User: A tryptophan on a strand near the N-terminus marks this site on a type II toxin-antitoxin RelE/ParE family toxin from Nitrospirota.

Target: MGWEVWLYQSVRGDSPIEAFLDDLPIKARAKCIAYLEALEEHGFELPRSFIAKLRGNIWELRPEWAGTEYRLFYVAMVGRRFVVLHAITKKSQKVKAKDIELAEARHNEILERWHHETTPPIRPRTE

Starting minibinder: PESERDREFRELIDDFAEILLELDASSWRRARRVRSAPRDPGVYRFRLPPSIRSPVRRVFRRLRRALRRQ

Backbone model:
């Protein structure tokens, strides 16, 4: 068929992508949701004005409404799944590295949990 | 400048967004509650209800087929 769109969920069950969408003006939220559906239907076939590869495995989806730009950061994972890791309202170009780093950290968190990650280490500081 | 393909996709996106607004402002809240599968910790499925999703996805499919005839 096509791709599936999935959203990151923290270990506590928090849904930061949902929280982001809930805080948007209703028309901006509708636009972001429409982009997510287009991503599910078309995947990498979407025009490059709609998606862009950033670094590593991280991509951005580029919704826009009323002159305001939004970014939804995602990764393709096994089973034809796009996982949305982080979302922002684009306000400054100079902070983009921090947002990519957050998306990368969440991607690694998911990978560890998918491998039934071992209990976090509780060993003392060593050399 | 925006290509003809990009403009067609943007028009599709705008049509979809308008459909979402007309159907129900709270429809997003109902859609976001698709729980993740037990074997996929750390993620959950984003899915609009079928009553909303089906009409819009038919529009996407028709546009995609037309573009492929290029």
């Amino acid at each position: 068929m096509g791709w599936e769109v999935w959203l990151y969920q923290s270990v506590r069950g928090d849904s930061p992508i949902e929280a982001f969408l809930d805080d948007l003006p209703i028309k901006a939220r509708a636009k972001c949701i429409a982009y997510l559906e287009a991503l599910e239907e078309h995947g990498f076939e979407l025009p490059r004005s709609f998606i862009a590869k950033l670094r590593g495995n991280i991509w951005e989806l580029r919704p826009e409404w009323a002159g305001t730009e939004y970014r939804l950061f995602y990764v393709a994972m096994v089973g034809r799944r796009f996982v949305v890791l982080h979302a922002i309202t684009k306000k400054s170009q100079k902070v983009k590295a921090k947002d990519i780093e957050l998306a990368e950290a969440r991607h690694n968190e998911i990978l560890e949990r998918w491998h039934h990650e071992t209990t976090p280490p509780i060993r003392p500081r060593t050399e | 400048p925006e290509s003809e393909r990009d403009r067609e996709f943007r028009e599709l996106i705008d049509d979809f967004a308008e459909i979402l607004l007309e159907l129900d402002a709270s429809s997003w809240r109902r859609a976001r509650r698709v729980r993740s599968a037990p074997r996929d910790p750390g993620v959950y499925r984003f899915r609009l209800p079928p009553s909303i999703r089906s009409p819009v996805r038919r529009v996407f499919r028709r546009l995609r087929r037309a573009l492929r005839r290029q």

How do they meet?

Expert: The binder pairs a short strand with the one bearing target Trp6, while its three helices rest against the neighbouring, largely helical surface. All structures and binding outcomes here are computed, not measured. Each candidate is compared with the working design, the best so far.

User: With Asp6Glu and Asp40Tyr, does the binder hold on as well?

Expert: Yes, about as well, by prediction. In the first helix, Glu6 keeps target Pro47 but loses the hydrogen bond to target Ser49. Loop residue Tyr40 trades a salt bridge with target Arg81 for a hydrogen bond and reaches target Trp6 and Pro121. Gains may offset losses, and neither replacement is kept.

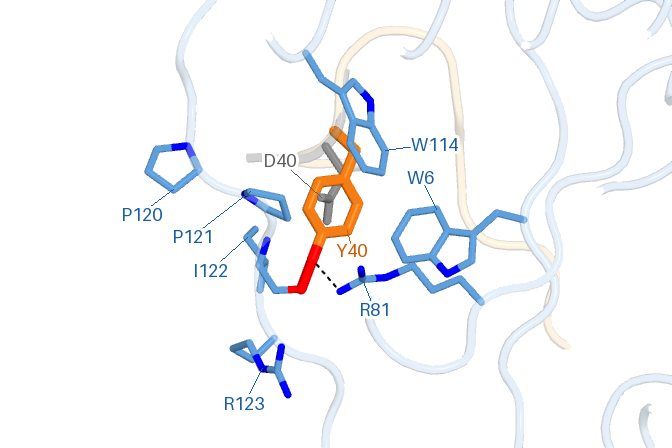
Asp40Tyr near Trp6, Arg81 and Trp114, with the old side chain gray, the new orange and target residues blue. The close-ups each come from a single predicted structure, whose polar contacts are dashed; only those that persist from model to model count as bonds in the text.

User: Would Ala25Trp be expected to raise or lower binding?

Expert: Raise it, most likely. In the second helix, alanine only grazes the target, whereas tryptophan lies against target Glu18, Leu21, Arg29 and Ile33 and hydrogen-bonds to Asp22. Binder Arg29 also gains contacts, while binder Trp28 and Arg32 lose some. The broad ring probably fills underused space, and it is kept.

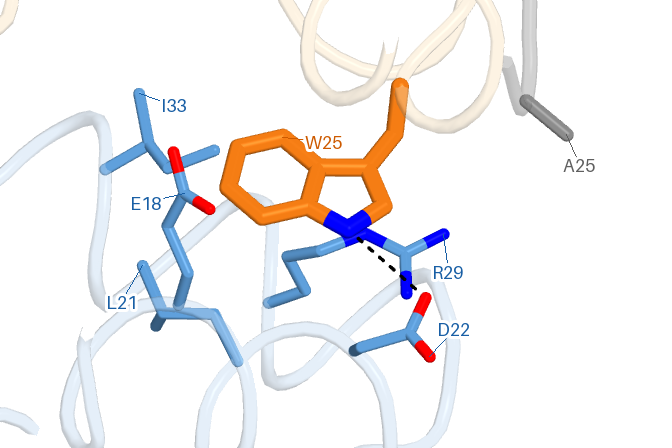
Ala25Trp among target Glu18, Leu21, Asp22, Arg29 and Ile33, with the old binder laid onto the new pose.

User: How do Pro38Tyr, Arg39Asn and Pro41Glu alter recognition?

Expert: Predicted recognition is essentially unchanged. In this binder loop, position 38 still makes no lasting contact and Asn39 only brushes the target. Glu41 stays against target Trp114 but loses proline's other contacts, which therefore seem dispensable. None is kept.

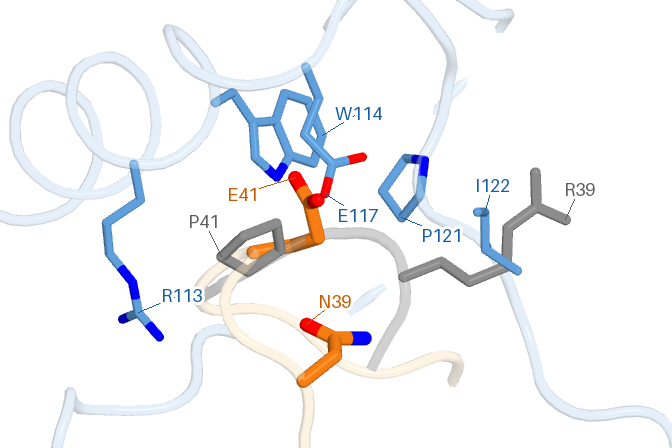
Pro41Glu and Arg39Asn near target Arg113, Trp114 and Glu117.

User: Weaker or stronger with Leu20Ile and Pro41Gly?

Expert: Stronger, as modelled, and both are kept. First-helix Ile20 touches target Ala30, Ile33 and Ala34, as leucine does, while Gly41 largely releases target Arg113, Trp114 and Glu117. These contacts do not explain the gain.

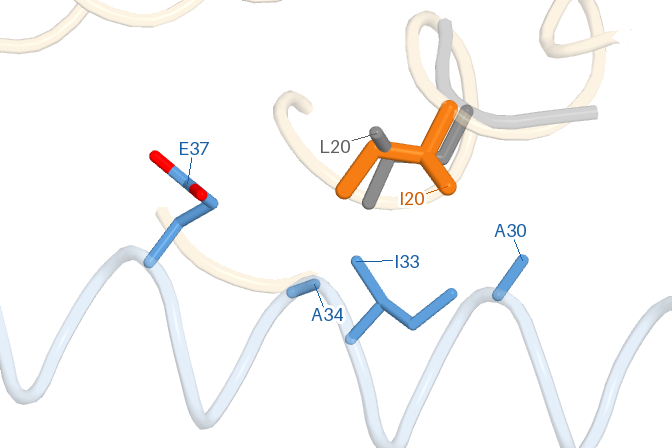
Leu20Ile beside target Ala30, Ile33 and Ala34.

User: Does the candidate with Asp6Glu and Asp40Ser hold on as well?

Expert: Yes, its predicted hold is similar. Binder Glu6 preserves aspartate's contacts with target Pro47 and Ser49, while Ser40 gives up a backbone hydrogen bond to target Arg113, apparently at little cost. The working design stands.

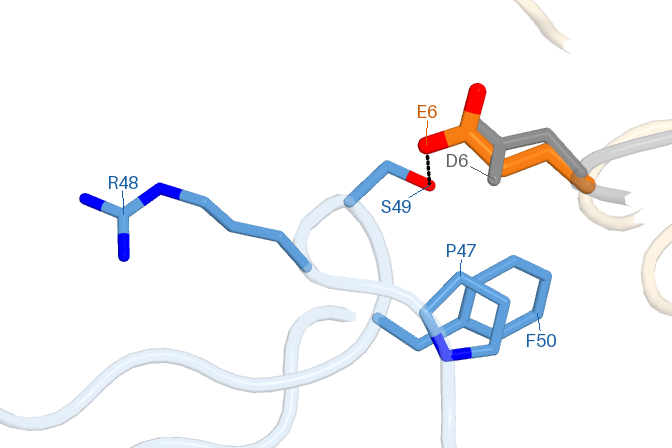
Asp6Glu beside target Pro47 and Ser49.

User: Would Leu12Met, Ser36Asn and Asp40Ser raise or lower binding?

Expert: Raise it, the prediction says, so all are kept. First-helix Met12 settles against target His42, which leucine scarcely reaches. In the loop, Asn36 makes no stable contact and Ser40 again loses the bond to target Arg113. Methionine's reach may help, but no candidate isolates it.

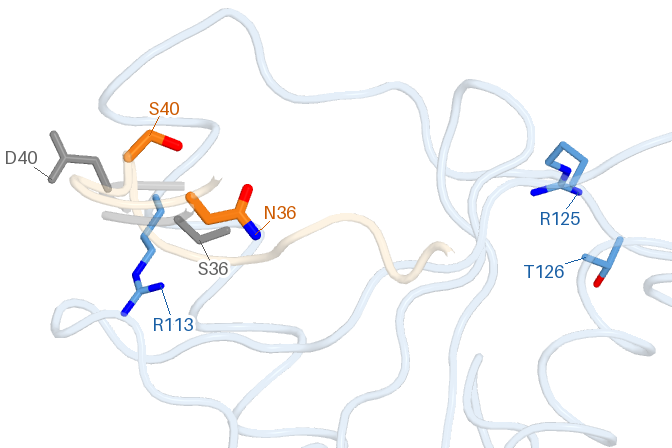
Asp40Ser and Ser36Asn with target Arg113, Arg125 and Thr126.

User: How do Trp25Tyr and Arg32Asn alter recognition?

Expert: Predicted recognition worsens, and both are dropped. Binder Tyr25 still hydrogen-bonds to target Asp22 but misses target Glu18, Leu21 and Ile33. Along the same helix, Asn32 loses arginine's salt bridge to target Glu18. The smaller ring and missing charge could each matter.

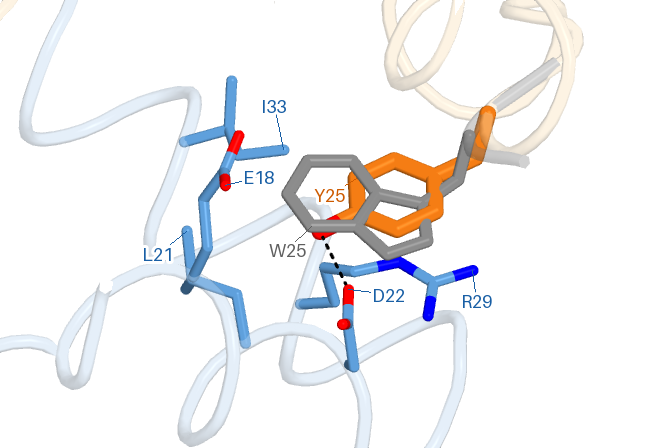
Trp25Tyr among target Glu18, Leu21, Asp22, Arg29 and Ile33.

User: Weaker or stronger with Phe16Ile and Phe60Met?

Expert: Stronger, by prediction, and both carry forward. First-helix Ile16 keeps target Ala34 but leaves Glu37 and Ala38. Third-helix Met60 keeps target Ala38 and Glu41 and exchanges His42 for Glu37. Binder Met12 also leaves target His42. Slimmer side chains may fit better over these alanines, though their separate effects are unknown.

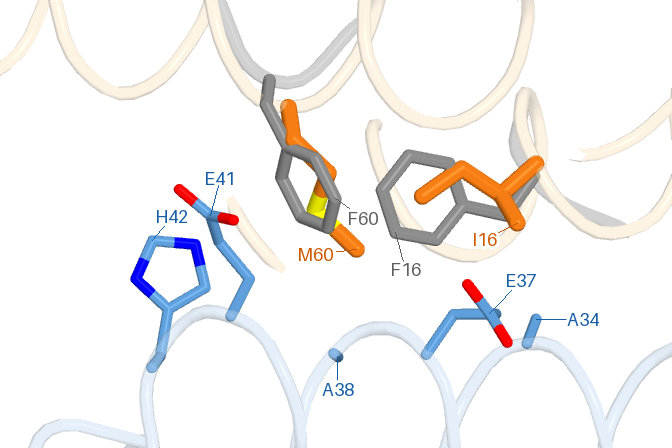
Phe60Met and Phe16Ile facing target Ala34, Glu37, Ala38 and Glu41.

User: With Arg45Lys and Arg53Gln, does the binder hold on as well?

Expert: Yes, about as well in the model. On the binder's strand, Lys45 keeps target Trp6 and the salt bridge to Glu4, but loses Glu40. Third-helix Gln53 forfeits bridges to target Glu37 and Glu40, suggesting that these add little. Neither is kept.

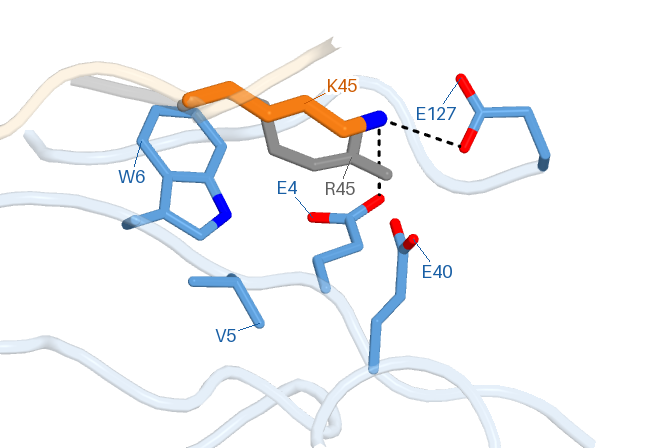
Arg45Lys near target Glu4, Trp6 and Glu40.

User: Would Asp6Glu, Val43Leu and Phe46Leu be expected to raise or lower binding?

Expert: Lower it, most likely, so none is kept. Binder Glu6 gains a hydrogen bond to target Ser49, but strand residue Leu43 loses target Leu7. Just past the strand, Leu46 loses target Val5 and Ile33. A poorer hydrophobic fit at either position is plausible.

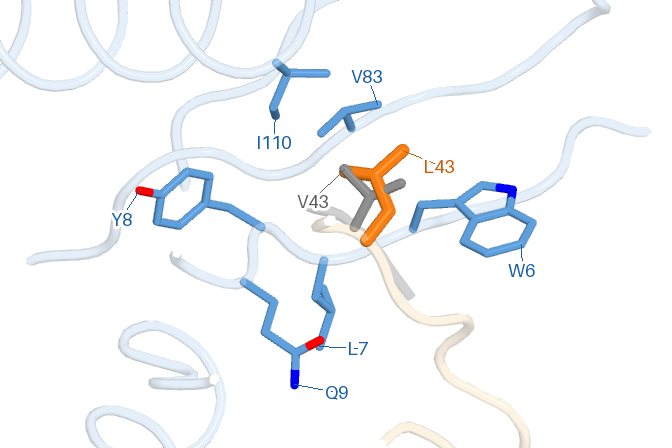
Val43Leu among target Trp6, Leu7, Val83 and Ile110.

User: How do Phe9Tyr and Ile20Tyr alter recognition?

Expert: Predicted recognition worsens sharply, and both are dropped. First-helix Tyr9 retains target His42, Leu46, Pro47 and Phe50, but brings a hydroxyl into mostly nonpolar surroundings. Binder Tyr20 shifts from target Ala34 to Arg29, perhaps for lack of room. Either could be responsible.

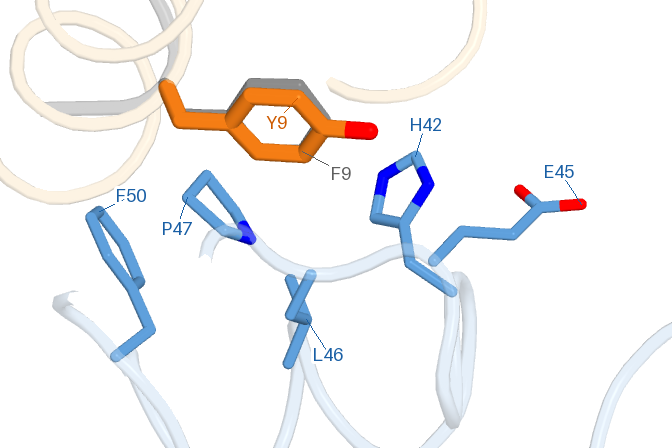
Phe9Tyr among target His42, Leu46, Pro47 and Phe50.

User: Weaker or stronger with Ile20Leu, Tyr44Phe and Arg45Thr?

Expert: Weaker, as computed, so the working design stands. Binder Leu20 keeps isoleucine's partners. On the strand, Phe44 lacks the hydroxyl that bonds to target Glu18, and Thr45 loses the salt bridges to target Glu4 and Glu40. Those polar losses may explain it, though reverting position 20 could contribute.

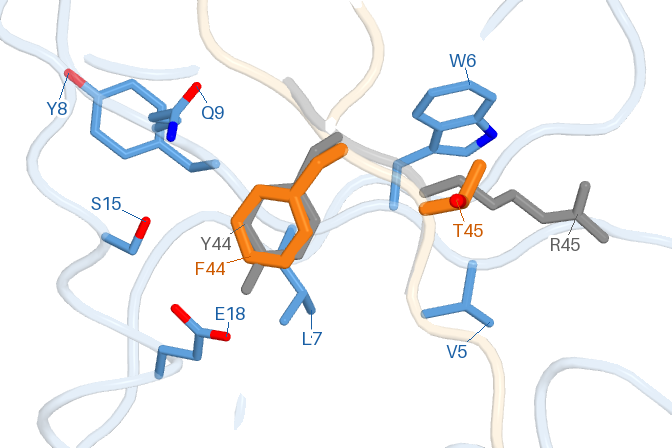
Tyr44Phe and Arg45Thr near target Trp6, Leu7, Ser15 and Glu18.

User: With Arg39His and Leu48Tyr, does the binder hold on as well?

Expert: No, it is predicted to hold far less well, and neither is kept. Binder position 39 remains peripheral, and loop residue Tyr48 meets target Ile33 and Glu37, as leucine does. Binder Trp25, Trp28 and Arg29 lose contacts at target Glu18 or Asp22. The larger ring may disturb them, but its own contacts leave the drop unexplained.

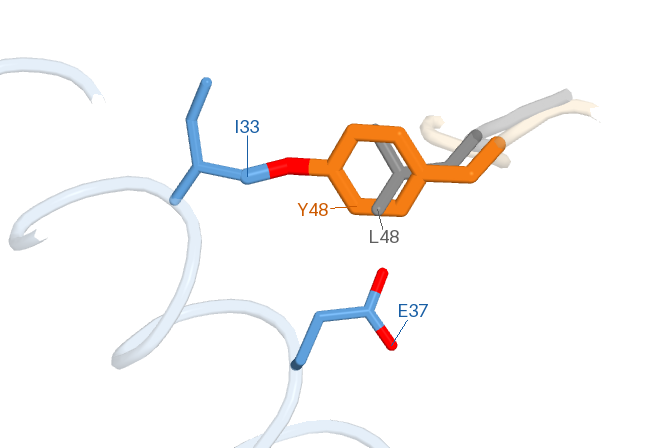
Leu48Tyr beside target Ile33 and Glu37.

User: Would Phe46Ser be expected to raise or lower binding?

Expert: Lower it greatly, most likely, so phenylalanine stays. Serine preserves the backbone hydrogen bond to target Val5 but cannot reach target Ile33 or Leu36, and binder Leu48 also loses target Ile33. Backbone pairing apparently cannot make up for the missing hydrophobic bulk.

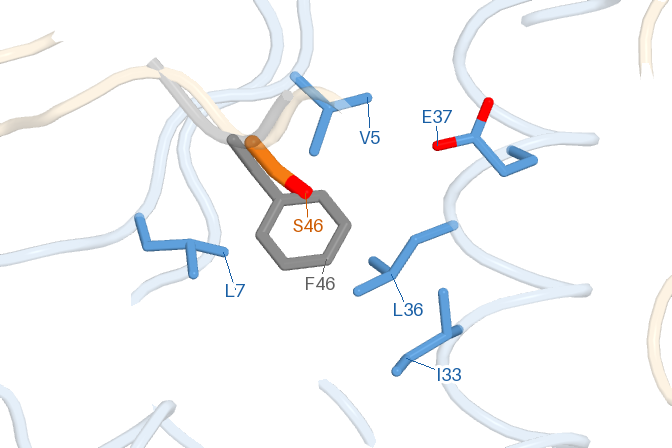
Phe46Ser among target Val5, Leu7, Ile33 and Leu36.

User: How do Arg5His and Leu63Phe alter recognition?

Expert: Modelled recognition is about the same. First-helix His5 loses arginine's hydrogen bond to the backbone of target Glu45, while third-helix Phe63 meets target His42 more fully than leucine. The effects may cancel, and neither is kept.

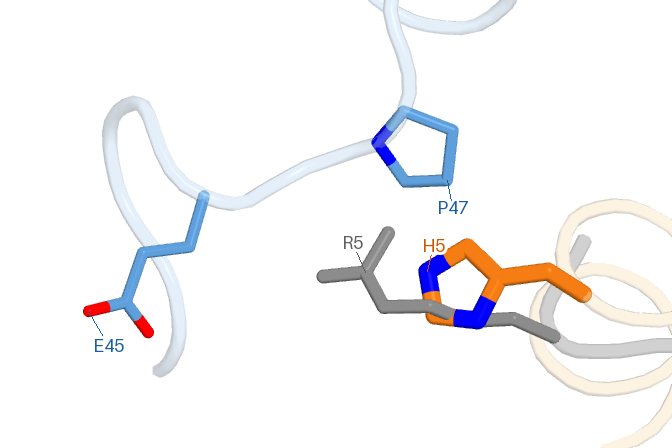
Arg5His near target Glu45 and Pro47.

User: Weaker or stronger with Asp6Glu, Arg29Glu and Tyr44Trp?

Expert: Weaker, by prediction, and all are dropped. Binder Glu6 bonds to target Ser49, and Trp44 moves its side-chain hydrogen bond from target Glu18 to Ser15. Binder Glu29 loses salt bridges to target Glu18 and Asp22, and binder Trp25 loosens there too. Charge repulsion is a plausible cause, though not isolated.

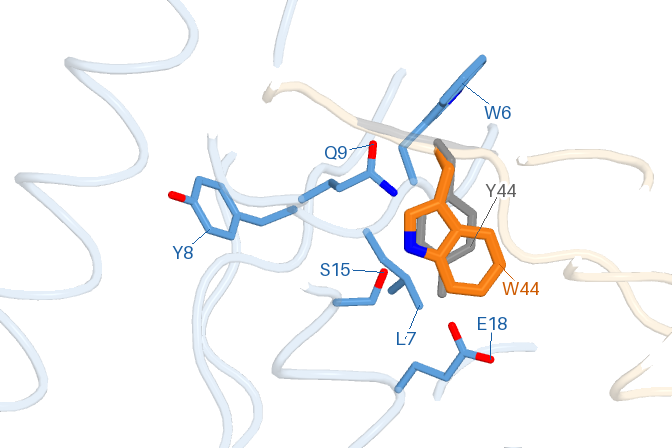
Tyr44Trp near target Leu7, Gln9, Ser15 and Glu18.

User: With Ile13Met, Trp25Glu and Arg57Tyr, does the binder hold on as well?

Expert: No, its predicted hold is far weaker, and none is kept. First-helix Met13 trades target Lys31 and Phe50 for Ala38. Binder Glu25 replaces tryptophan's broad coverage with a salt bridge to target Arg29, and third-helix Tyr57 loses the bridge to target Glu41. Removing tryptophan probably matters, but the others may too.

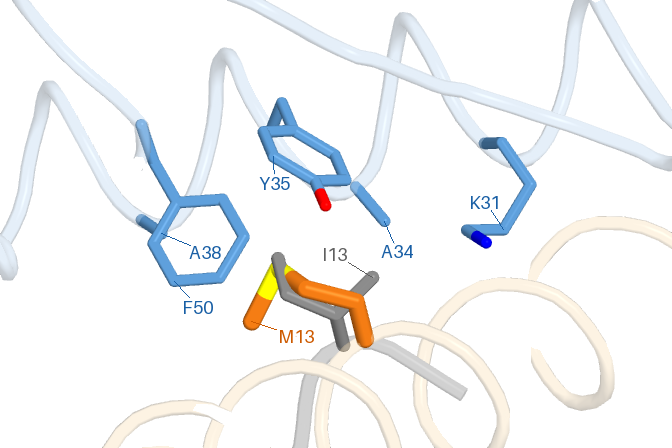
Ile13Met among target Lys31, Ala34, Tyr35, Ala38 and Phe50.

User: Which design is best overall?

Expert: The one combining Leu12Met, Phe16Ile, Leu20Ile, Ala25Trp, Ser36Asn, Asp40Ser, Pro41Gly and Phe60Met. It is predicted to bind far better than the start, with a confidently modelled interface.

Its sequence: PESERDREFREMIDDIAEIILELDWSSWRRARRVRNAPRSGGVYRFRLPPSIRSPVRRVMRRLRRALRRQ

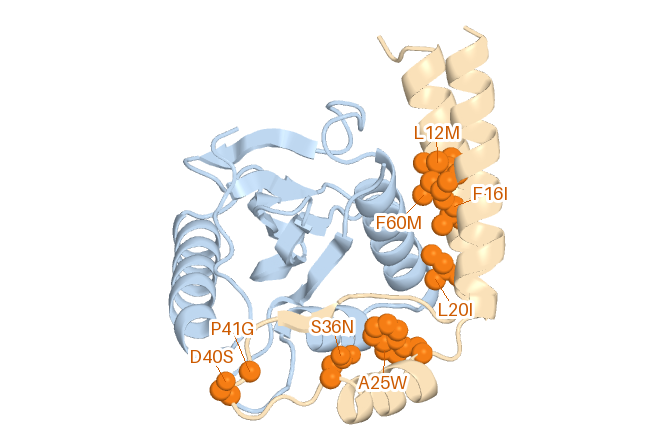
The final complex, with the target pale blue, the binder pale orange and side chains that differ from the start as orange spheres.

User: What does this target want from a binder?

Expert: Most clearly, the predictions favor tryptophan at binder position 25, spanning target Leu21, Asp22 and Ile33, and phenylalanine at 46, reaching target Ile33 and Leu36.

Combined replacements suggest the rest. The binder's strand suits Val43, Tyr44 bonding to target Glu18, and a positive side chain at 45 beside target Glu4 and Trp6. Binder Arg29 complements acidic target Glu18 and Asp22. Nonaromatic hydrophobic residues at binder 13, 16, 20 and 60 suit the helix around target Ala34, with binder Phe9 beside target Phe50.

The predictions disfavor shrinking binder 25 or 46 and, less certainly, placing acids at 25 or 29 or tyrosine at 9, 20 or 48.